# Mutations in a minibinder against a tRNA-specific adenosine deaminase

The target is a tRNA-specific adenosine deaminase from Actinomycetes, a type of enzyme that converts adenosine to inosine in tRNA.

Target sequence: MPNATPPAWLTERLTQTVALATAEVHAGGIPFAGLVVDDTGTVLGSGVNRVRAHRDPTAHAEIVALREAAREHGPDALAGTTLLASGEPCPLCYVTALWSGVSRIVFATDRHAAASAGFDYASSYDLFAVPVEQWRLSPLHLPVEGAQEPFRTWLTR

The site is largely helical. It includes a mostly nonpolar face formed by P91, L92, V95, T96 and W99, flanked by the stretch from H54 to T58, by R67, P75 and D76, and by L127. The binder has 63 residues and three helices, with the second lying across the nonpolar face.

Starting binder: PNEELRKQFIEFLKETAEPSGNERYDERIIKGYVAFINSFTDEQLEILVGQFQEAFNEWLDEQ

The two are predicted to dock like this:
Amino acid sequence: MPNATPPAWLTERLTQTVALATAEVHAGGIPFAGLVVDDTGTVLGSGVNRVRAHRDPTAHAEIVALREAAREHGPDALAGTTLLASGEPCPLCYVTALWSGVSRIVFATDRHAAASAGFDYASSYDLFAVPVEQWRLSPLHLPVEGAQEPFRTWLTR
Amino acid sequence: PNEELRKQFIEFLKETAEPSGNERYDERIIKGYVAFINSFTDEQLEILVGQFQEAFNEWLDEQ
């Protein structure tokens, strides 16, 4: 389905996120930044990579931004927000955003472009390519007599 | 099955992830990590651990 034209604040805030990442490189860091914004484009939290600075392997820019937003506004304020990322989130950041209650992730540079610049996490997305039938908590499709009857009833209503 | 690896990696994340400053949020995130990691195959677990391999190995050496 084609999407509506994004609101102007979305492009503005993503451009801001990219500028934060560029500024972080000038300060000696790596080229990643994140913003958490509400449905009007108001910034609730921001972050850059702090893995080495904080000795926290999880302190990717997106997670730092989510932590700030939760600290400053409470965890319930994250519902309905957009996570903006200068680089495509790694799988841990994606899981973190999901459990934070963020409604949307928008990123500027994909994982393949990041890999070309020396930040190679593209293969980590193979984690999501594993079919759910192979997961330890996997669904069981159990055919039962009459399973299609609700759909047949619907179609002949 | 890599049950010991799985338990160790969960503890690694719990000990190394910096608190946000909001305890309800931190508890929610840790529960999410536990739920996803416990659902992963051994292959998925190895991919995830590989993203943190150096830090995880250092943490293991301290245990």
């Amino acid at each position: 389905m084609p999407n509506a034209t994004p609101p102007a604040w979305l492009t503005e805030r993503l451009t801001q996120t990219v500028a934060l990442a560029t500024a972080e490189v000038h300060a000696g860091g790596i080229p990643f930044a994140g913003l958490v914004v509400d449905d009007t484009g108001t910034v609730l939290g921001s972050g850059v990579n702090r893995v080495r600075a904080h000795r926290d392997p999880t302190a990717h820019a997106e997670i730092v931004a989510l932590r700030e937003a939760a600290r400053e506004h409470g965890p319930d304020a994250l519902a309905g927000t957009t996570l903006l990322a200068s680089g495509e989130p790694c799988p841990l950041c994606y899981v973190t955003a999901l459990w934070s209650g963020v409604s949307r992730i928008v990123f500027a540079t994909d994982r393949h472009a990041a890999a070309s610049a020396g930040f190679d996490y593209a293969s980590s997305y193979d984690l999501f390519a594993v079919p759910v039938e192979q997961w330890r908590l996997s669904p069981l499709h159990l055919p039962v007599e009459g399973a299609q009857e609700p759909f047949r009833t619907w179609l002949t209503r | 099955p890599n049950e010991e690896l799985r338990k160790q990696f969960i503890e690694f994340l719990k000990e190394t992830a910096e608190p946000s400053g909001n305890e309800r949020y931190d508890e929610r995130i840790i529960k999410g990590y536990v739920a996803f990691i416990n659902s992963f195959t051994d292959e998925q677990l190895e991919i995830l651990v590989g993203q943190f391999q150096e830090a995880f190995n250092e943490w293991l050496d301290e245990q």

All structures and binding outcomes here are computer predictions based on how a model rates the interface, and none has been measured. Each design is made from and compared with the working design, the best one up to that point. Mutations are always in the binder, and the residues they contact belong to the target.

## Design 1: A17Y and R24L

A17, in the loop after helix 1, only grazes D56, T58 and R67. R24, in helix 2, rests on P75 and forms a salt bridge with D76. Predicted affinity is much lower, and the model cannot place the variant reliably. Tyrosine may be too bulky for the loop, or leucine poorly suited to a spot beside a charged residue. The starting sequence remains the working design.

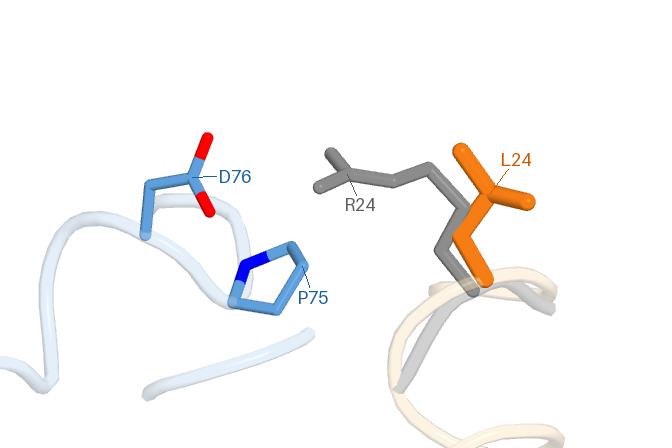
R24L laid onto the earlier pose near P75 and D76, with the old side chain gray, the new one orange and target residues blue. Throughout, dashed lines are the polar contacts of just the one model drawn; only those that persist from model to model count as bonds in the text.

## Design 2: F36H and A55S

F36, in helix 2, lies against V95, L98, W99 and W135, while A55, in helix 3, touches P57. The pair gives far lower predicted affinity and is dropped. No dependable binding mode emerges. Both mutations put polar groups against nonpolar surface, where they probably shed water without gaining a hydrogen-bond partner.

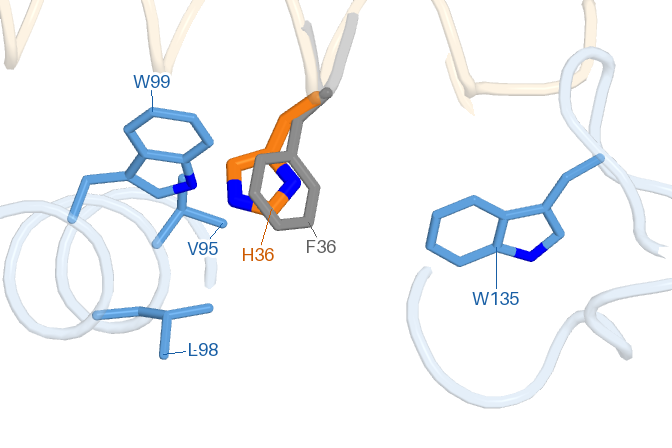
F36H laid onto the earlier pose, with V95, L98, W99 and W135.

## Design 3: F36I and F40V

F36 covers the patch around V95 and W99, and F40, in the loop after helix 2, contacts L127 and W135. Predicted affinity falls sharply, so neither mutation is kept. The variant's placement is uncertain. Both replacements are hydrophobic, but these smaller, branched side chains may not fill the space that the rings occupy.

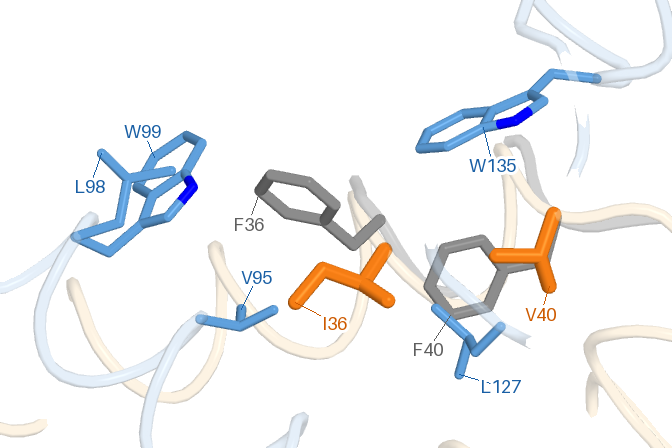
F36I and F40V overlaid on the earlier pose near V95, W99, L127 and W135.

## Design 4: A17P and A35V

Both alanines make only glancing contact, A17 with D56, T58 and R67, and A35, in helix 2, with W99. Predicted affinity is higher, and this becomes the working design.

P17 now sits against T58 and V35 against W99. Elsewhere, binder L13 reaches L92, while binder E18 loses its backbone hydrogen bond to R67. Each mutation adds a little nonpolar surface where alanine seems to fall short, and proline may also stiffen the loop. Their separate contributions are unknown.

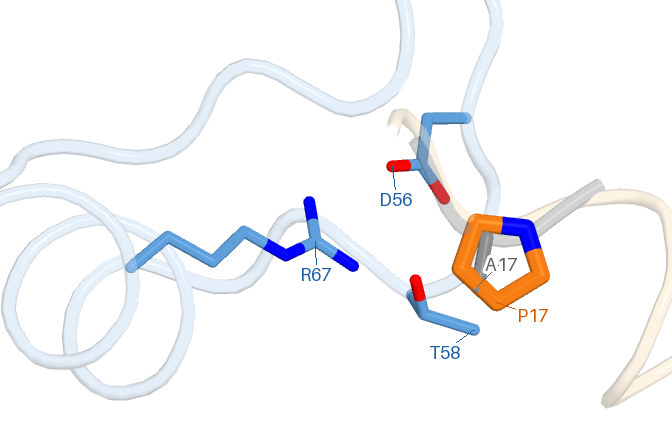
A17P with target residues D56, T58 and R67.

## Design 5: F12M and E18P

F12, in helix 1, leans on P57. The loop residue E18 hydrogen-bonds to H54 and makes a backbone hydrogen bond with D56, whose negative charge it shares. This variant has much lower predicted affinity and is set aside. It has no well-defined pose. Proline cannot reproduce glutamate's side-chain hydrogen bond and lacks a backbone NH, while flexible methionine may cover P57 less well than a flat ring.

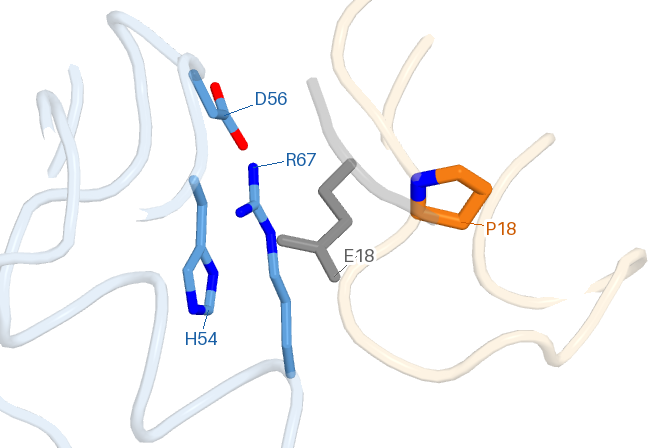
E18P laid onto the earlier pose beside H54, D56 and R67.

## Design 6: E18V and Y33F

E18 bonds to H54 and D56. Y33, in helix 2, lies on L92 and T96 and hydrogen-bonds to T96. Predicted affinity is again far lower, and the working design stands. The model finds no convincing complex. Both mutations remove side-chain oxygens, suggesting that the bond to H54, the bond to T96 or both outweigh any benefit of removing the charge near D56.

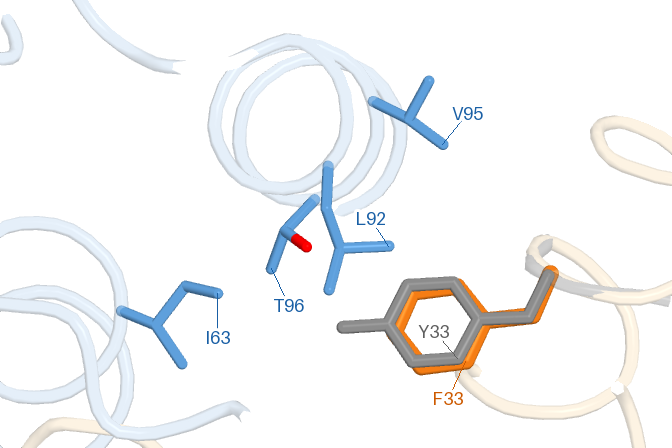
Y33F overlaid on the earlier pose, with I63, L92, V95 and T96.

## Design 7: I29N and F40M

I29, in helix 2, nestles against T96, W99 and S100, and F40 touches L127 and W135. A large drop in predicted affinity rules the pair out. No trustworthy pose is available, but polar asparagine seems a poor substitute for isoleucine in the middle of the interface. Losing the ring at position 40 could also contribute.

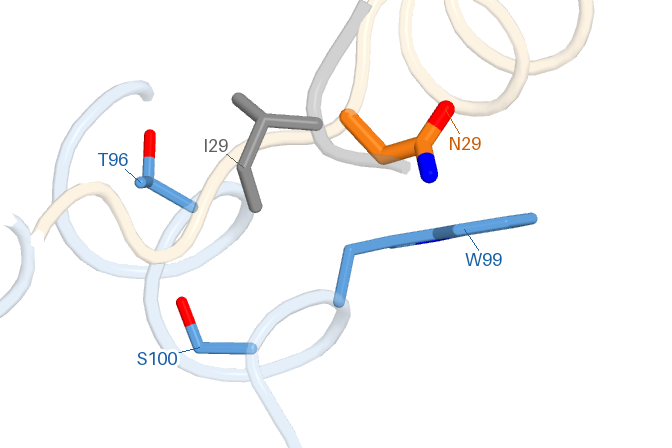
I29N laid onto the earlier pose against T96, W99 and S100.

## Design 8: Y33L and I47M

Y33 contacts L92 and hydrogen-bonds to T96, while I47, in helix 3, meets S124, D126 and L127. Predicted affinity is much lower, and both mutations are discarded. The binding mode is unresolved. Leucine has neither tyrosine's ring nor its hydroxyl, and methionine may fit L127 less snugly than the more rigid isoleucine.

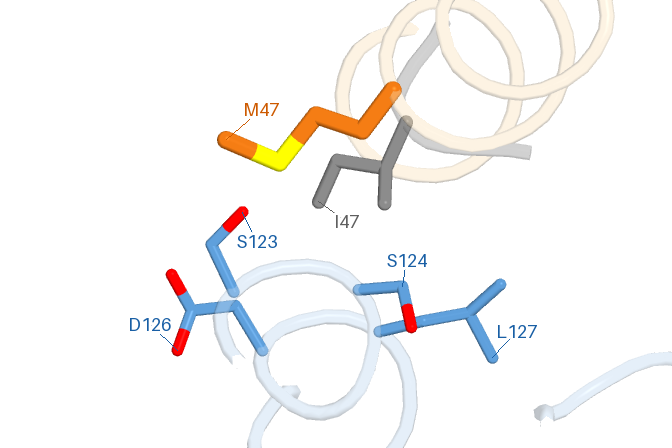
I47M overlaid on the earlier pose near S124, D126 and L127.

## Design 9: R24E and F36W

R24 rests on P75 and pairs with D76, and F36 contacts V95, L98 and W99. Predicted affinity is much higher, making this the new working design, with P17 and V35 retained.

W36 lies against P91, L92 and V95, a different part of the nonpolar face. Binder K31 gains contact with W99, while binder L13 leaves L92 and binder I47 leaves S124. E24 still touches P75 but now places a negative charge near D76.

The large indole ring plausibly fills this surface better, which fits the results with smaller histidine and isoleucine, although F36W is never tested alone. The contacts offer no explanation for a benefit from E24. They do show that the salt bridge from position 24 is dispensable in this combination.

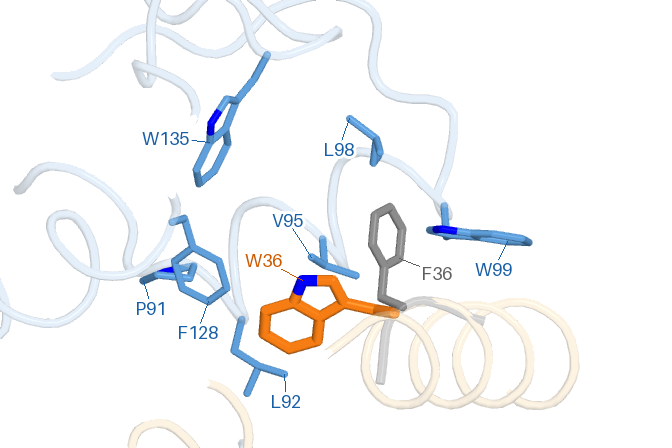
F36W with target residues including P91, L92, V95, L98 and W99.

## Design 10: E24F and I47V

E24 touches P75 close to D76, and I47 contacts L127. Predicted affinity is far lower, so the working design is unchanged. The model cannot settle on a placement. As in design 1, a hydrophobic residue replaces a charged one at position 24, which may favor a side chain that interacts well with water. Valine may also be too short to reach L127.

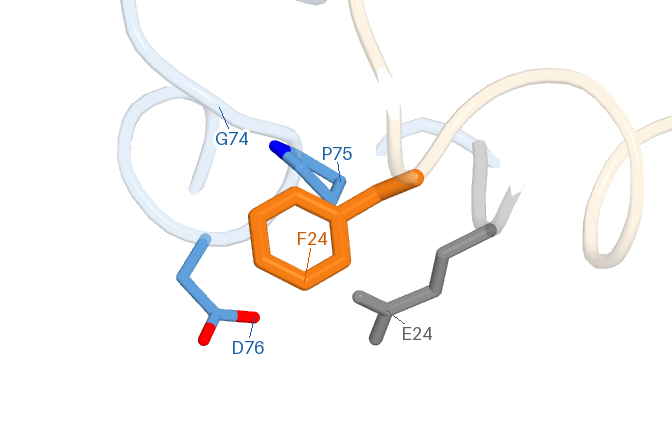
E24F laid onto the earlier pose beside G74, P75 and D76.

## Design 11: T16V and N22S

T16, at the end of helix 1, lies on P57, and the loop residue N22 lies on P75. These modest changes bring much lower predicted affinity and are not adopted. The pose is uncertain, and the earlier contacts do not explain so large an effect. The original polar side chains might help shape the binder's loop.

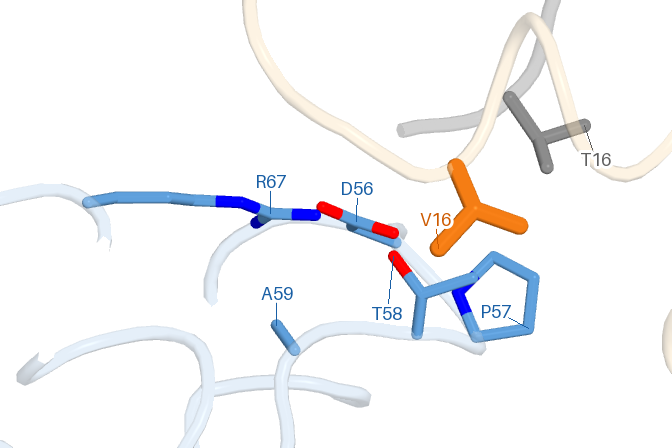
T16V overlaid on the earlier pose near D56, P57, T58 and R67.

## Design 12: P17Y and Q44W

P17 sits against T58, and Q44, in helix 3, hydrogen-bonds to the backbone of L127. Predicted affinity drops steeply, and the variant is abandoned. It has no reliable docked structure. Tyrosine may crowd the loop, as suspected in design 1, and tryptophan is unlikely to reproduce the geometry of glutamine's hydrogen bond.

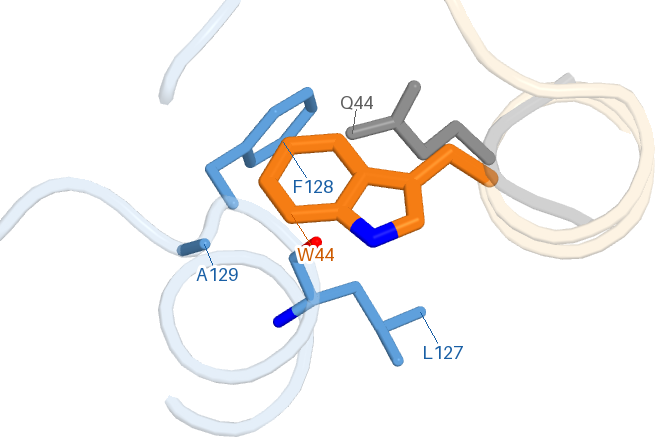
Q44W laid onto the earlier pose, with L127, F128 and A129.

## Design 13: K31E and Q51D

K31, in helix 2, touches W99, whereas Q51, in helix 3, has no consistent contact with the target. Predicted affinity is essentially unchanged, and the working design is retained.

E31 still lies against W99, D51 just brushes S124 and L127, and binder Y25 loses contact with L66. The contact at position 31 probably relies on the carbon chain that lysine and glutamate share more than on charge. Position 51 appears peripheral.

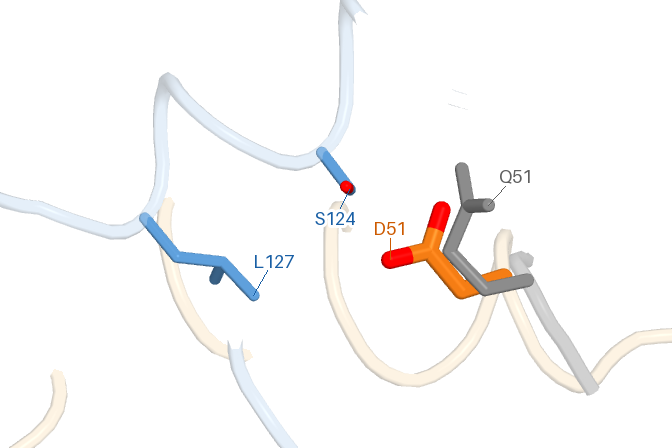
Q51D with target residues S124 and L127.

## Design 14: L13A and R28P

L13, in helix 1, barely reaches T58. R28, in helix 2, forms a salt bridge with D76 and lies against W99. Much lower predicted affinity keeps this pair out of the working design. No credible pose is found. Proline removes the charge and long side chain and probably distorts the helix, while alanine at position 13 could loosen the binder's own core.

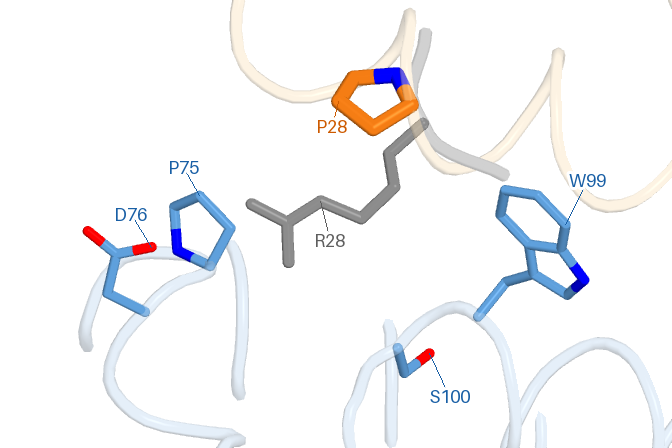
R28P overlaid on the earlier pose near P75, D76, W99 and S100.

## Design 15: R28F and F40A

R28 spans D76 and W99, while F40 no longer makes steady contact with the target. Predicted affinity is far lower, and neither mutation is carried forward. The complex is poorly defined. Phenylalanine might pack against W99 but cannot pair with D76, so the lost salt bridge is a plausible cause. F40 may also support the binder's fold, since every variant replacing it fares badly.

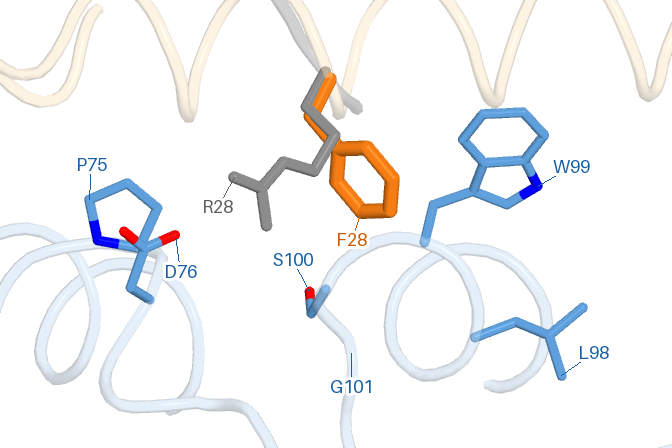
R28F laid onto the earlier pose, with D76, L98, W99 and S100.

## Design 16: P17H and Q44I

P17 contacts T58, and Q44 bonds to the L127 backbone. The result is a large fall in predicted affinity, leaving the working design in place. The model gives no firm placement. Isoleucine's side chain cannot hydrogen-bond, and histidine, like tyrosine, may be too large at position 17 while giving up proline's rigidity.

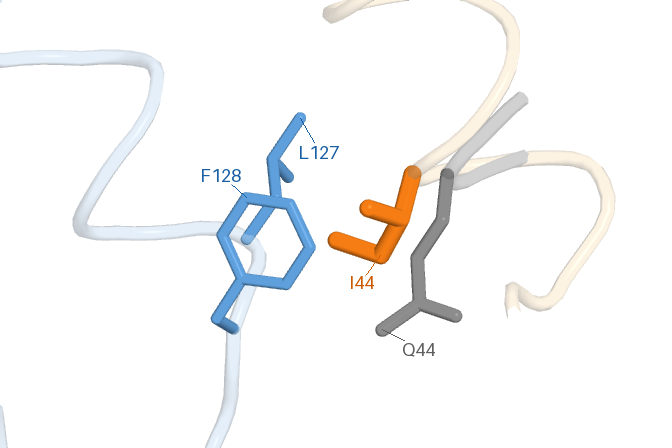
Q44I overlaid on the earlier pose beside L127 and F128.

## Design 17: I29Y and Y33T

I29 contacts T96, W99 and S100. One helical turn away, Y33 covers L92 and hydrogen-bonds to T96. Predicted affinity is much lower, and the pair is not kept. Without a dependable pose the cause is uncertain, but tyrosine may overfill position 29, while threonine is probably too short at position 33 despite its hydroxyl.

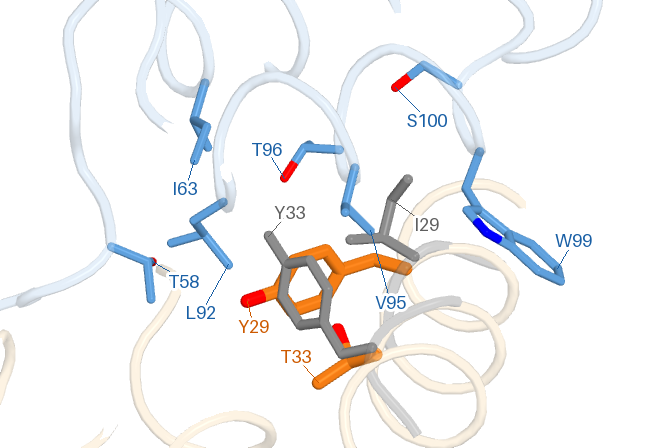
I29Y and Y33T laid onto the earlier pose near L92, V95, T96, W99 and S100.

## The final design

Design 9 is the best overall, carrying A17P, R24E, A35V and F36W. Its predicted affinity is much higher than that of the starting binder, and its interface is modelled with confidence.

Final binder: PNEELRKQFIEFLKETPEPSGNEEYDERIIKGYVVWINSFTDEQLEILVGQFQEAFNEWLDEQ

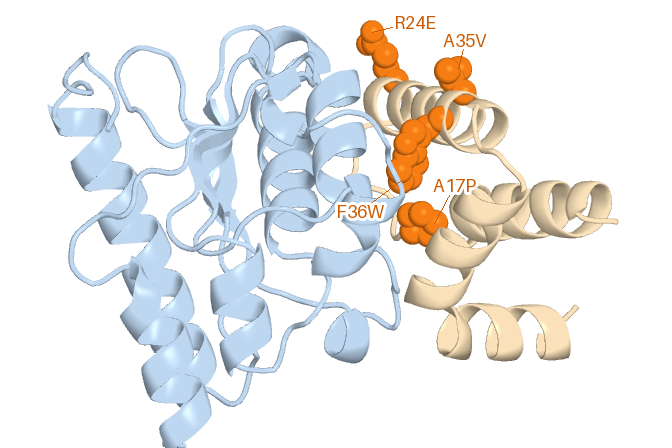
The final complex, with the target pale blue, the binder pale orange and side chains that differ from the start as orange spheres.

## What the predictions favor

Because mutations come in pairs, these preferences are inferences. Binder helix 2 carries the center of the interface. The predictions favor a large aromatic residue at position 36 against P91, L92 and V95, tyrosine at 33 to hydrogen-bond with T96, and compact hydrophobic residues at 29 and 35 against W99. Arginine at 28 serves both D76 and W99. Binder Y25, which is never varied, lies broadly against the target from L66 to L78 and hydrogen-bonds to S100.

On one flank, the predictions favor proline at 17 against T58 and glutamate at 18 bonded to H54, with binder F12, T16, F52 and A55 covering P57. On the other, they favor glutamine at 44 and isoleucine at 47 to engage L127. Positions 31 and 51 jointly tolerate acidic residues.

Changes to avoid include aromatic rings at 17, hydrophobic residues at 24, smaller side chains at 33 or 36, proline within helix 2, and replacement of binder F40 or of the polar groups that meet target H54, D76, T96 and the L127 backbone through positions 18, 28, 33 and 44.